The target was V-type ATP synthase subunit E from Desulfuromonas.

Target sequence: MEALRRQGEEKTRAVREQAEAEEQKARGEALERLDRLEAEFRERRGRALDEQSGALLGEAAAKMRRVRLEAEHALAERLWSLARDALPRLRGDGYPAAFAGLVGELHPLEWQTVRVNPADRDLAAGHFPGAEIGTDPGIVGGLEAVAPGGKVRVCSTWEKRLERAWDELLPGLFREIRRELEDDDAAAKS

Starting minibinder, 64 residues: MSEEEQAKKIKEFIRALAKEIAEELFGDPGSPKARIYYRVFLRFLRKLFARIAGRPIEKLLEEE

Computed backbone of the complex, before any changes:
Amino acid sequence: MEALRRQGEEKTRAVREQAEAEEQKARGEALERLDRLEAEFRERRGRALDEQSGALLGEAAAKMRRVRLEAEHALAERLWSLARDALPRLRGDGYPAAFAGLVGELHPLEWQTVRVNPADRDLAAGHFPGAEIGTDPGIVGGLEAVAPGGKVRVCSTWEKRLERAWDELLPGLFREIRRELEDDDAAAKS
Amino acid sequence: MSEEEQAKKIKEFIRALAKEIAEELFGDPGSPKARIYYRVFLRFLRKLFARIAGRPIEKLLEEE
């Protein structure tokens, strides 16, 4: 009688212990799945934030490029104004020699008409004795010449020479500024 | 006036102009950036005004 009762109690305990073990295993597996899901969610959120940060940095870089280009344009416009407005200051004791240099660049034609600053009329007449000398107060320095028949025209005014030189030289100006600034930054860091 | 003396006066004019421009644009000519811009403007304006000047003055302005 006692042996059967004890055997029954042992079987009941064994079934309960097995059920508890299976429940603990299922709970453990569920917790592991939850942990993996949480890690995947954090990683996806991290990638989304990194992509958003990259887009914001790209937008900021584009804005900075626009601001730089606008500043360079404003600088170039001001530099042009100052250089052009300074042209009259080149007129001094050496101007007759500068004028002669410009005449020497012309092809050796019998120039029919020559236009110069009103103050340069006599100077031009000396260099072009056979030409009709006209004046234009808009010419700060140099000359404009037209060959017989009007088909060959040369503009060698200071204003036109400045314009041509400007177009040639300006593209290099900002590259040179950036290079000098980069070299200065490198020296400061070393 | 000799061509060399004329070129020298033009170089002095260009130096003064580069200084005026740098002072106008940056205020403090003693700052490191203002000195960089002054140097670059000086070289640029020298090339620019050499093209405005006729020969032989252009050659003299381009010689260092």
């Amino acid at each position: 009688m006692e042996a059967l009762r004890r055997q029954g109690e042992e079987k009941t305990r064994a079934v309960r212990e097995q059920a508890e073990a299976e429940e603990q295993k299922a709970r453990g597996e569920a917790l592991e799945r939850l942990d993996r899901l949480e890690a995947e969610f954090r990683e996806r959120r991290g990638r989304a934030l990194d992509e958003q940060s990259g887009a914001l940095l790209g937008e900021a870089a584009a804005k900075m490029r626009r601001v730089r280009l606008e500043a360079e344009h404003a600088l170039a416009e001001r530099l042009w104004s100052l250089a052009r407005d300074a042209l009259p200051r080149l007129r001094g004791d050496g101007y007759p020699a500068a004028f002669a240099g410009l005449v020497g660049e012309l092809h050796p034609l019998e120039w029919q008409t020559v236009r110069v600053n009103p103050a340069d009329r006599d100077l031009a007449a000396g260099h072009f004795p056979g030409a009709e000398i006209g004046t234009d107060p808009g010419i700060v320095g140099g000359l404009e010449a037209v060959a017989p028949g009007g088909k060959v025209r040369v503009c060698s005014t200071w204003e036109k020479r400045l314009e041509r030189a400007w177009d040639e030289l300006l593209p290099g100006l900002f590259r040179e500024i950036r290079r000098e600034l980069e070299d200065d930054d490198a020296a400061a860091k070393s | 006036m000799s061509e060399e003396e004329q070129a020298k006066k033009i170089k002095e004019f260009i130096r003064a102009l580069a200084k005026e421009i740098a002072e106008e644009l940056f205020g403090d000519p003693g700052s490191p950036k203002a000195r960089i811009y002054y140097r670059v403007f000086l070289r640029f304006l020298r090339k620019l005004f050499a093209r405005i000047a006729g020969r032989p003055i252009e050659k003299l302005l381009e010689e260092e």

Every structure and outcome here was predicted, and none was measured.

Round 1. The Q6→Y variant was a keeper, predicted to bind the target better. In the binder's first helix, Q6 had rested against target G94 and hydrogen-bonded to its backbone. Y6 kept touching G94, reached target Y95 and moved the hydrogen bond to the backbone of target L90. The ring probably helped by covering more surface while still offering a polar tip. This variant became the parent sequence.

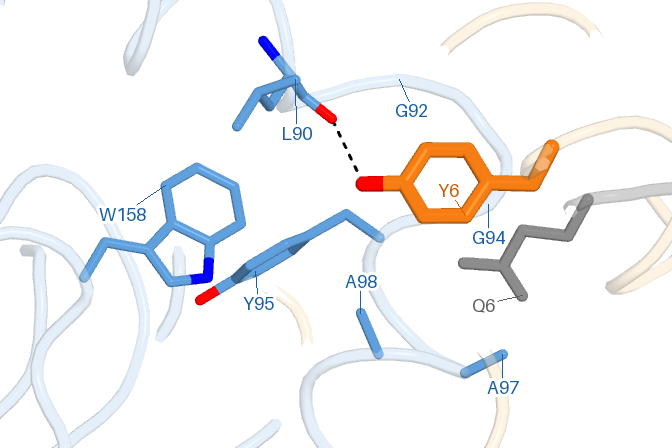
Q6→Y beside target L90, G94 and Y95, with the old side chain in gray, the new one in orange and target residues in blue. Each close-up shows one of several predicted models, with close polar atoms joined by dashes; the discussion ignores those that don't recur across predictions.

Round 2. F41→H versus the parent sequence: equivalent in predicted binding. F41, in the binder's second helix, had lain against target L75, L79 and L173. The smaller, more polar histidine ring kept L79 and L173 but lost L75, while binder F44 picked up a contact with target L79. Enough of this leucine patch apparently stayed covered. The change was not kept.

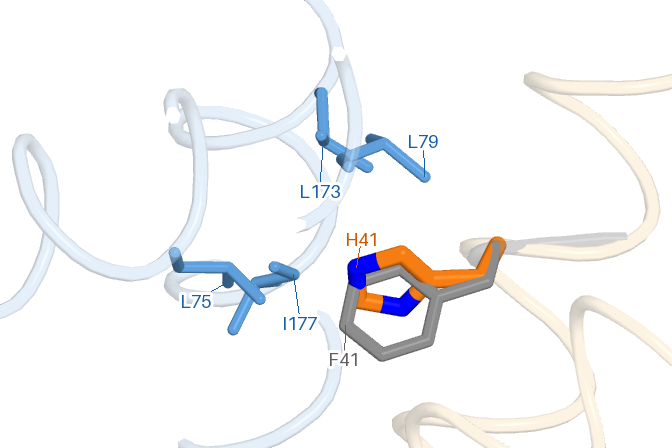
F41→H among target L75, L79, L173 and I177.

Round 3. As I read the prediction, F13→E with F49→L was a loss for binding. F13, in the binder's first helix, had covered target A86, R89 and L90, whereas E13 met L82 instead. In the second helix, F49 had pressed against target A83 and L90, which L49 only grazed. The binder shifted, and its Y6 lost the hydrogen bond to target L90 and the contact with G94. A charge on a largely nonpolar patch, a smaller side chain at 49, or both could have been responsible. Both changes were dropped.

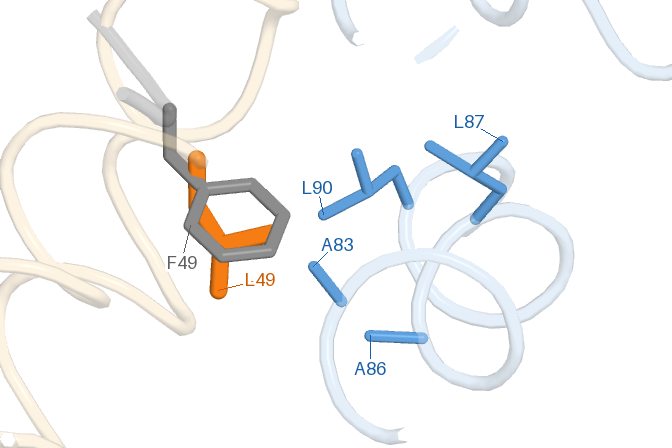
F49→L facing target A83, A86, L87 and L90.

Round 4. It seemed that F13→Q with V40→I left predicted affinity for the target lower. Binder Q13 gave up target A86, R89 and L90 for L82, as the glutamate had. In the binder's second helix, V40 had touched target E176, I177 and E180, but I40 kept only E176. Again the binder moved and its Y6 came away from target L90 and G94. The repetition suggested that a polar residue at 13, even an uncharged one, unsettled this region, though neither round tested it alone. The parent sequence stood.

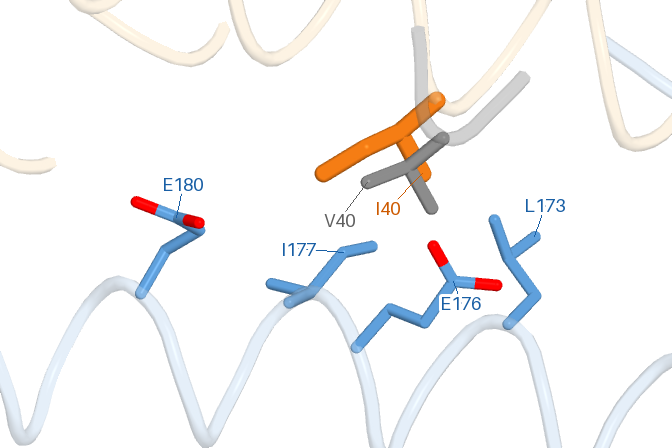
V40→I beside target L173, E176, I177 and E180.

Round 5. Next came F13→I with A53→L, a pair predicted to help binding. Binder I13 retained only target R89 from the phenylalanine's contacts, but binder Y6 now lay against target L90, and binder L17 against target L82 and A86. At the end of the binder's second helix, A53 had hardly reached target A98 and L102, while the longer L53 met target W158. A compact hydrophobe at 13 may have let its neighbors settle, and leucine against tryptophan may have buried more nonpolar surface. The credit could not be divided, and both changes entered the parent sequence.

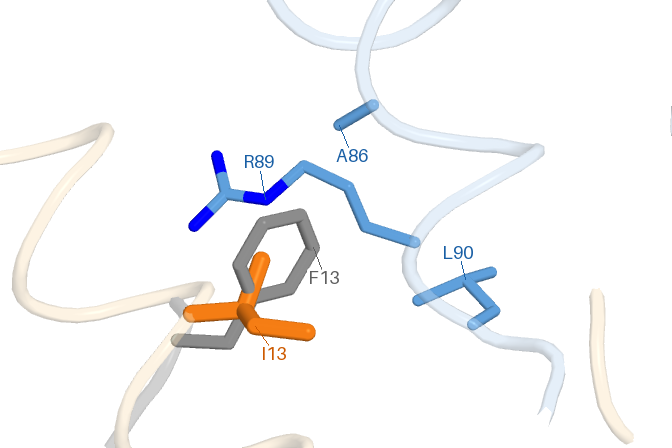
F13→I next to target A86, R89 and L90.

Round 6. The L45→Y variant seemed, by prediction, to bind about as strongly as the parent sequence. L45, in the binder's second helix, had touched target L79. Tyrosine held that contact and added a hydrogen bond to the same residue's backbone, but binder F44 lost its contact with target L79. The new bond may only have offset the lost packing or the cost of taking a hydroxyl out of water. L45 was retained.

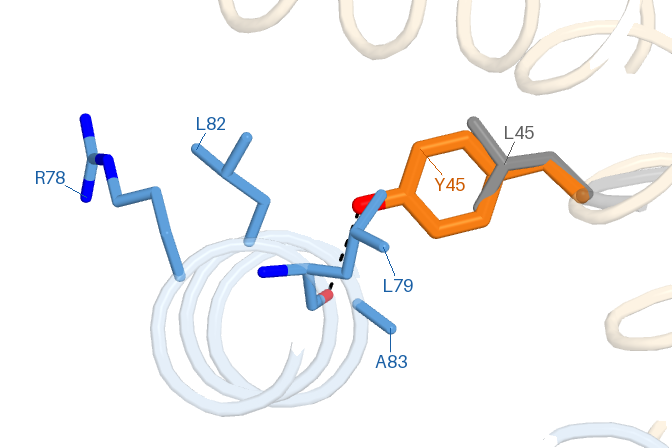
L45→Y near target R78, L79, L82 and A83.

Round 7. The variant with E20→H and R55→M showed no gain and no loss in predicted binding. E20, in the binder's first helix, had formed a salt bridge with target R78. Histidine replaced it with a hydrogen bond and also leaned on target L82, plausibly an even trade. Binder R55, in a loop, had only brushed target G101 and E105, and M55 found no lasting contact, so little was at stake there. Neither change was carried forward.

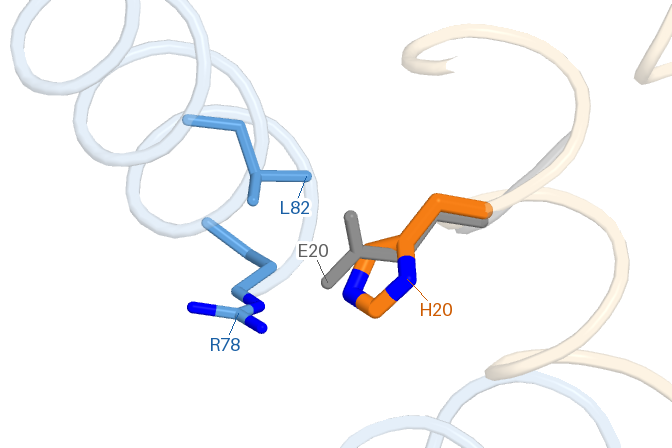
E20→H with target R78 and L82, the old binder superimposed on the new pose.

Round 8. E12→R with I21→V versus the parent sequence: equivalent, as computed. Both sat in the binder's first helix, where position 12 made no stable target contact with either charge. Binder I21 had spanned target L75, R78, L79 and L82, and the shorter valine reached only L79 and L82. Binder F44 and L45 also lost touch with target L79. The contacts did not explain why this thinner packing went unpenalized. The parent sequence was unchanged.

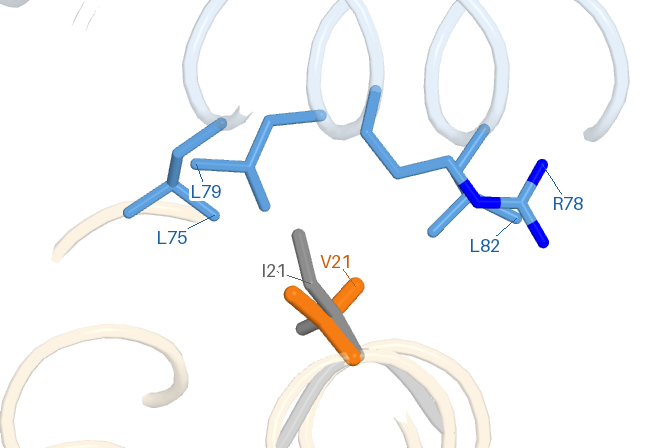
I21→V opposite target L75, R78, L79 and L82.

Round 9. The way I saw it, K9→R was a non-event for predicted binding. K9, in the binder's first helix, had only skimmed target R89 and R91. Arginine hydrogen-bonded to the backbones of target R89, R91 and D93, where a helix gave way to a loop. Water probably competed for these groups, which would leave the extra bonds with little net value. K9 stayed.

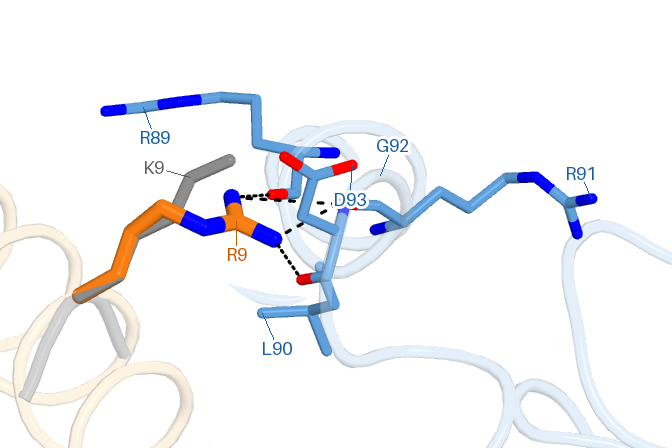
K9→R along the target stretch from R89 to D93.

Round 10. It appeared that K9→R with V40→A left computed affinity where it was. Binder R9 again bonded to the backbones of target R89 and R91. Binder A40 kept target I177 but no longer reached E176 or E180, and the salt bridge from binder R39 to target E180 disappeared. Since K9→R had been neutral alone, the valine's extra bulk and that bridge both looked dispensable. The pair was set aside.

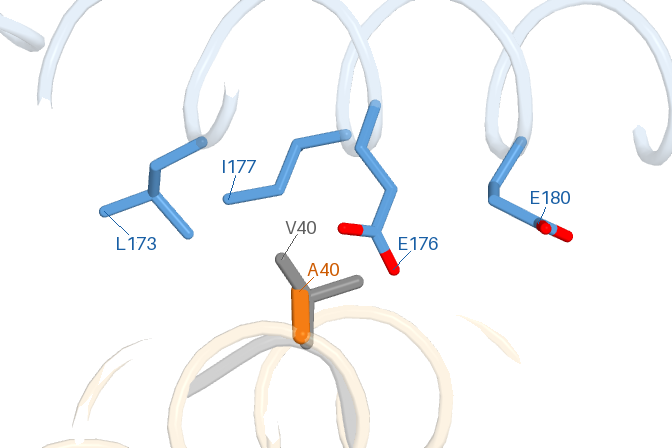
V40→A facing target L173, E176, I177 and E180.

Round 11. Then came I21→E with K33→M, which did not change predicted binding. Binder E21 kept the isoleucine's contacts with target L75, R78, L79 and L82 and formed a salt bridge with R78. Binder E20 and E24 both lost their bridges to that arginine, so the new charge seemed merely to displace existing partners. In the binder's second helix, M33 settled against target L181, which K33 had scarcely reached. Neither change was adopted.

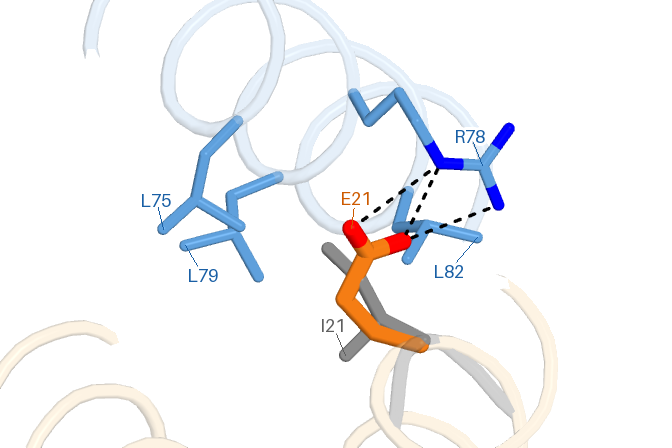
I21→E among target L75, R78, L79 and L82.

Round 12. The I52→M variant seemed to match the parent sequence in modelled binding strength. I52, late in the binder's second helix, had nestled among target L87, W158 and L162, with a backbone hydrogen bond to target R161. Methionine preserved all of this and also lay against R161. The site apparently accepted a flexible hydrophobe as readily as a branched one. I52 remained.

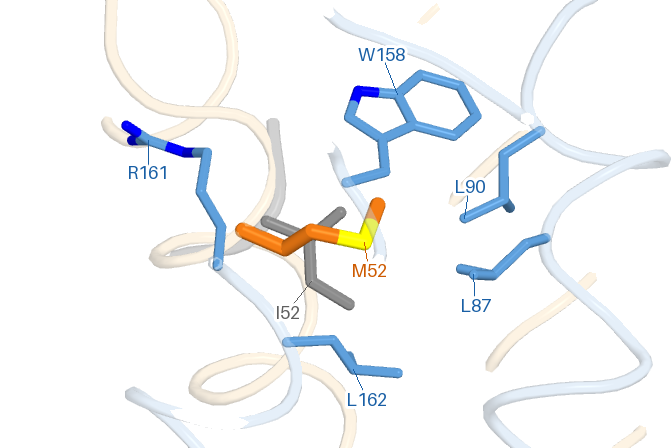
I52→M surrounded by target L87, L90, W158, R161 and L162.

Round 13. The E20→Q variant brought no predicted gain and no predicted loss. Removing the charge at binder position 20 removed its salt bridge with target R78, leaving glutamine in faint contact with target R78 and L82. That bridge seemed to contribute little, perhaps because binder E24 also paired with the arginine. The change was not kept.

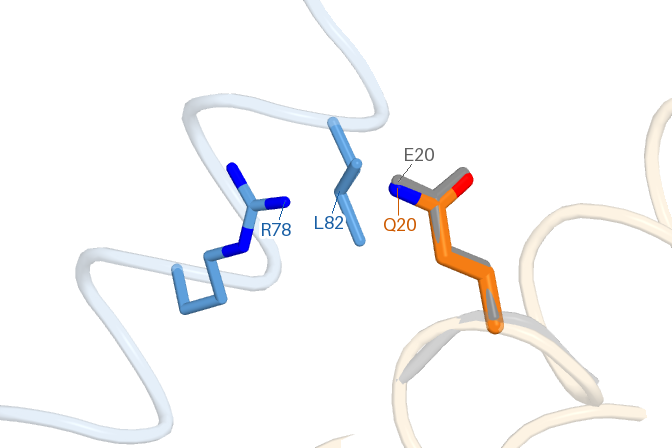
E20→Q beside target R78 and L82.

Round 14. V40→I with K47→R versus the parent sequence: equivalent in the prediction. In the binder's second helix, R47 lay against target L169 as the lysine had, a conservative exchange of long, positive side chains. Binder I40 kept target E176 but lost I177 and E180. Nearby, binder I36 parted from target L181 and D184, and binder R39 lost its bridge to target E180. This end of the interface seemed to tolerate some loosening. The parent sequence stood.

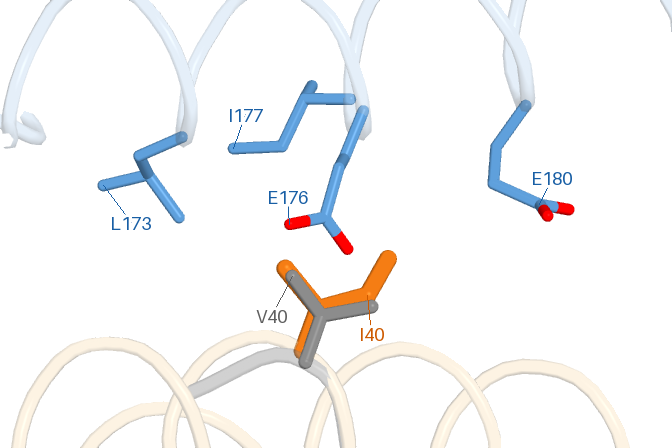
V40→I with target L173, E176, I177 and E180, the old binder superimposed on the new pose.

Round 15. To my eye, E3→D with V40→F was a non-event for modelled binding. Near the start of the binder's first helix, E3 had touched target A97, which the shorter aspartate hardly reached. Binder F40 met target E176, I177 and E180 just as valine had, while binder R43 lost its salt bridge to E180. The larger ring found no new partners, consistent with an open surface that had no pocket to fill. Neither change was retained.

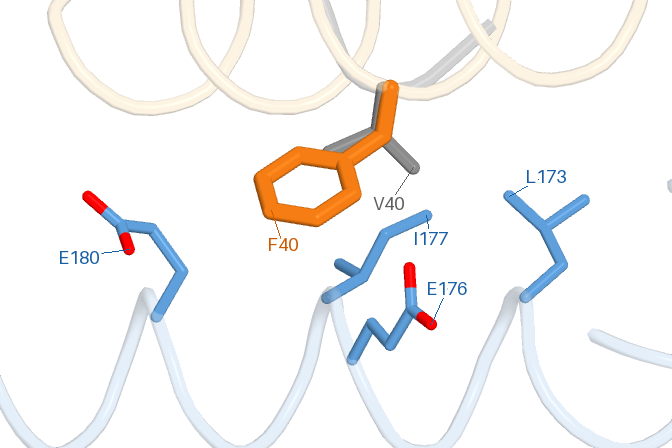
V40→F against target L173, E176, I177 and E180.

Round 16. It seemed that V40→I alone left predicted affinity where it was. Binder I40 made only glancing contact with target L173, E176, I177 and E180, in place of the valine's closer fit. Binder I36 again lost target L181 and D184, while binder K33 gained a salt bridge to D184, perhaps in compensation. This pointed to F13→Q as the likelier cause of the loss in round 4, although the parent sequence had changed since then. V40 stayed.

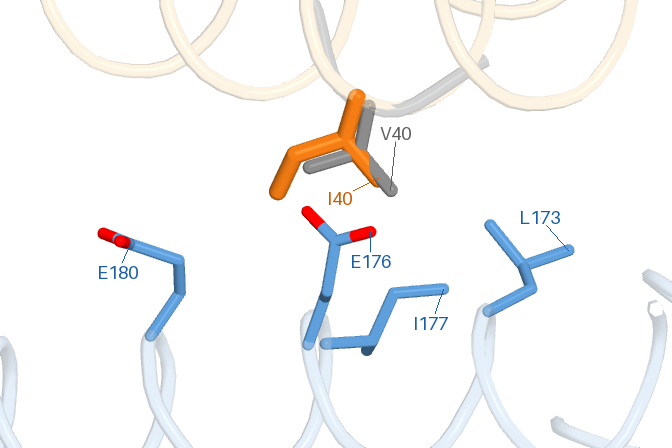
V40→I near target L173, E176, I177 and E180.

The best design was the one from round 5, carrying Q6→Y, F13→I and A53→L. It was predicted to bind far better than the starting design, and its interface was modelled with confidence.

Final sequence: MSEEEYAKKIKEIIRALAKEIAEELFGDPGSPKARIYYRVFLRFLRKLFARILGRPIEKLLEEE

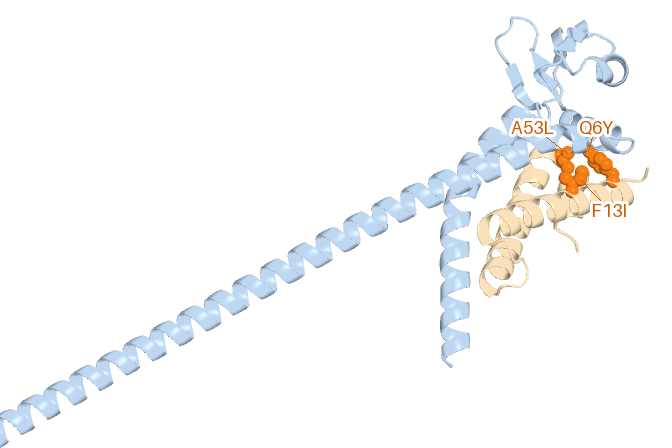
The whole final complex, with the target in pale blue, the binder in pale orange and the side chains that differ from the start as orange spheres.

Overall, the predictions favored a binder that laid a broad nonpolar face along the target's helices. Binder L17, I21, L25, F41 and L45 covered the patch around target L75, L79 and L82. Binder F44, L48 and I52 met the target surface running from W158 to L173, and binder F49 lay against target A83 and L90. Several of these positions, including 44 and 48, were never varied, so their importance rested on contacts alone. Others had some latitude, accepting histidine at 41, tyrosine at 45 or methionine at 52 without benefit.

The predicted gains came around target L90, G94, Y95 and W158. There the predictions favored tyrosine at binder position 6, with a ring for packing and a hydroxyl for hydrogen bonding, and the aliphatic pair of I13 and L53. They disfavored both variants with a polar side chain at binder position 13, one of which also shrank F49, so keeping 13 hydrophobic and 49 aromatic was the safer choice.

Around the nonpolar face, binder E20 and E24 paired with target R78, and binder R39, R43 and R51 with the target's glutamates at 168, 176 and 180. The predictions tolerated the loss of some of these bridges, and gave no reward for another acid near target R78, extra hydrogen bonds from binder position 9 or a different size at binder position 40. They favored keeping the hydrophobic face intact and fitting it more fully against the target near L90 and W158.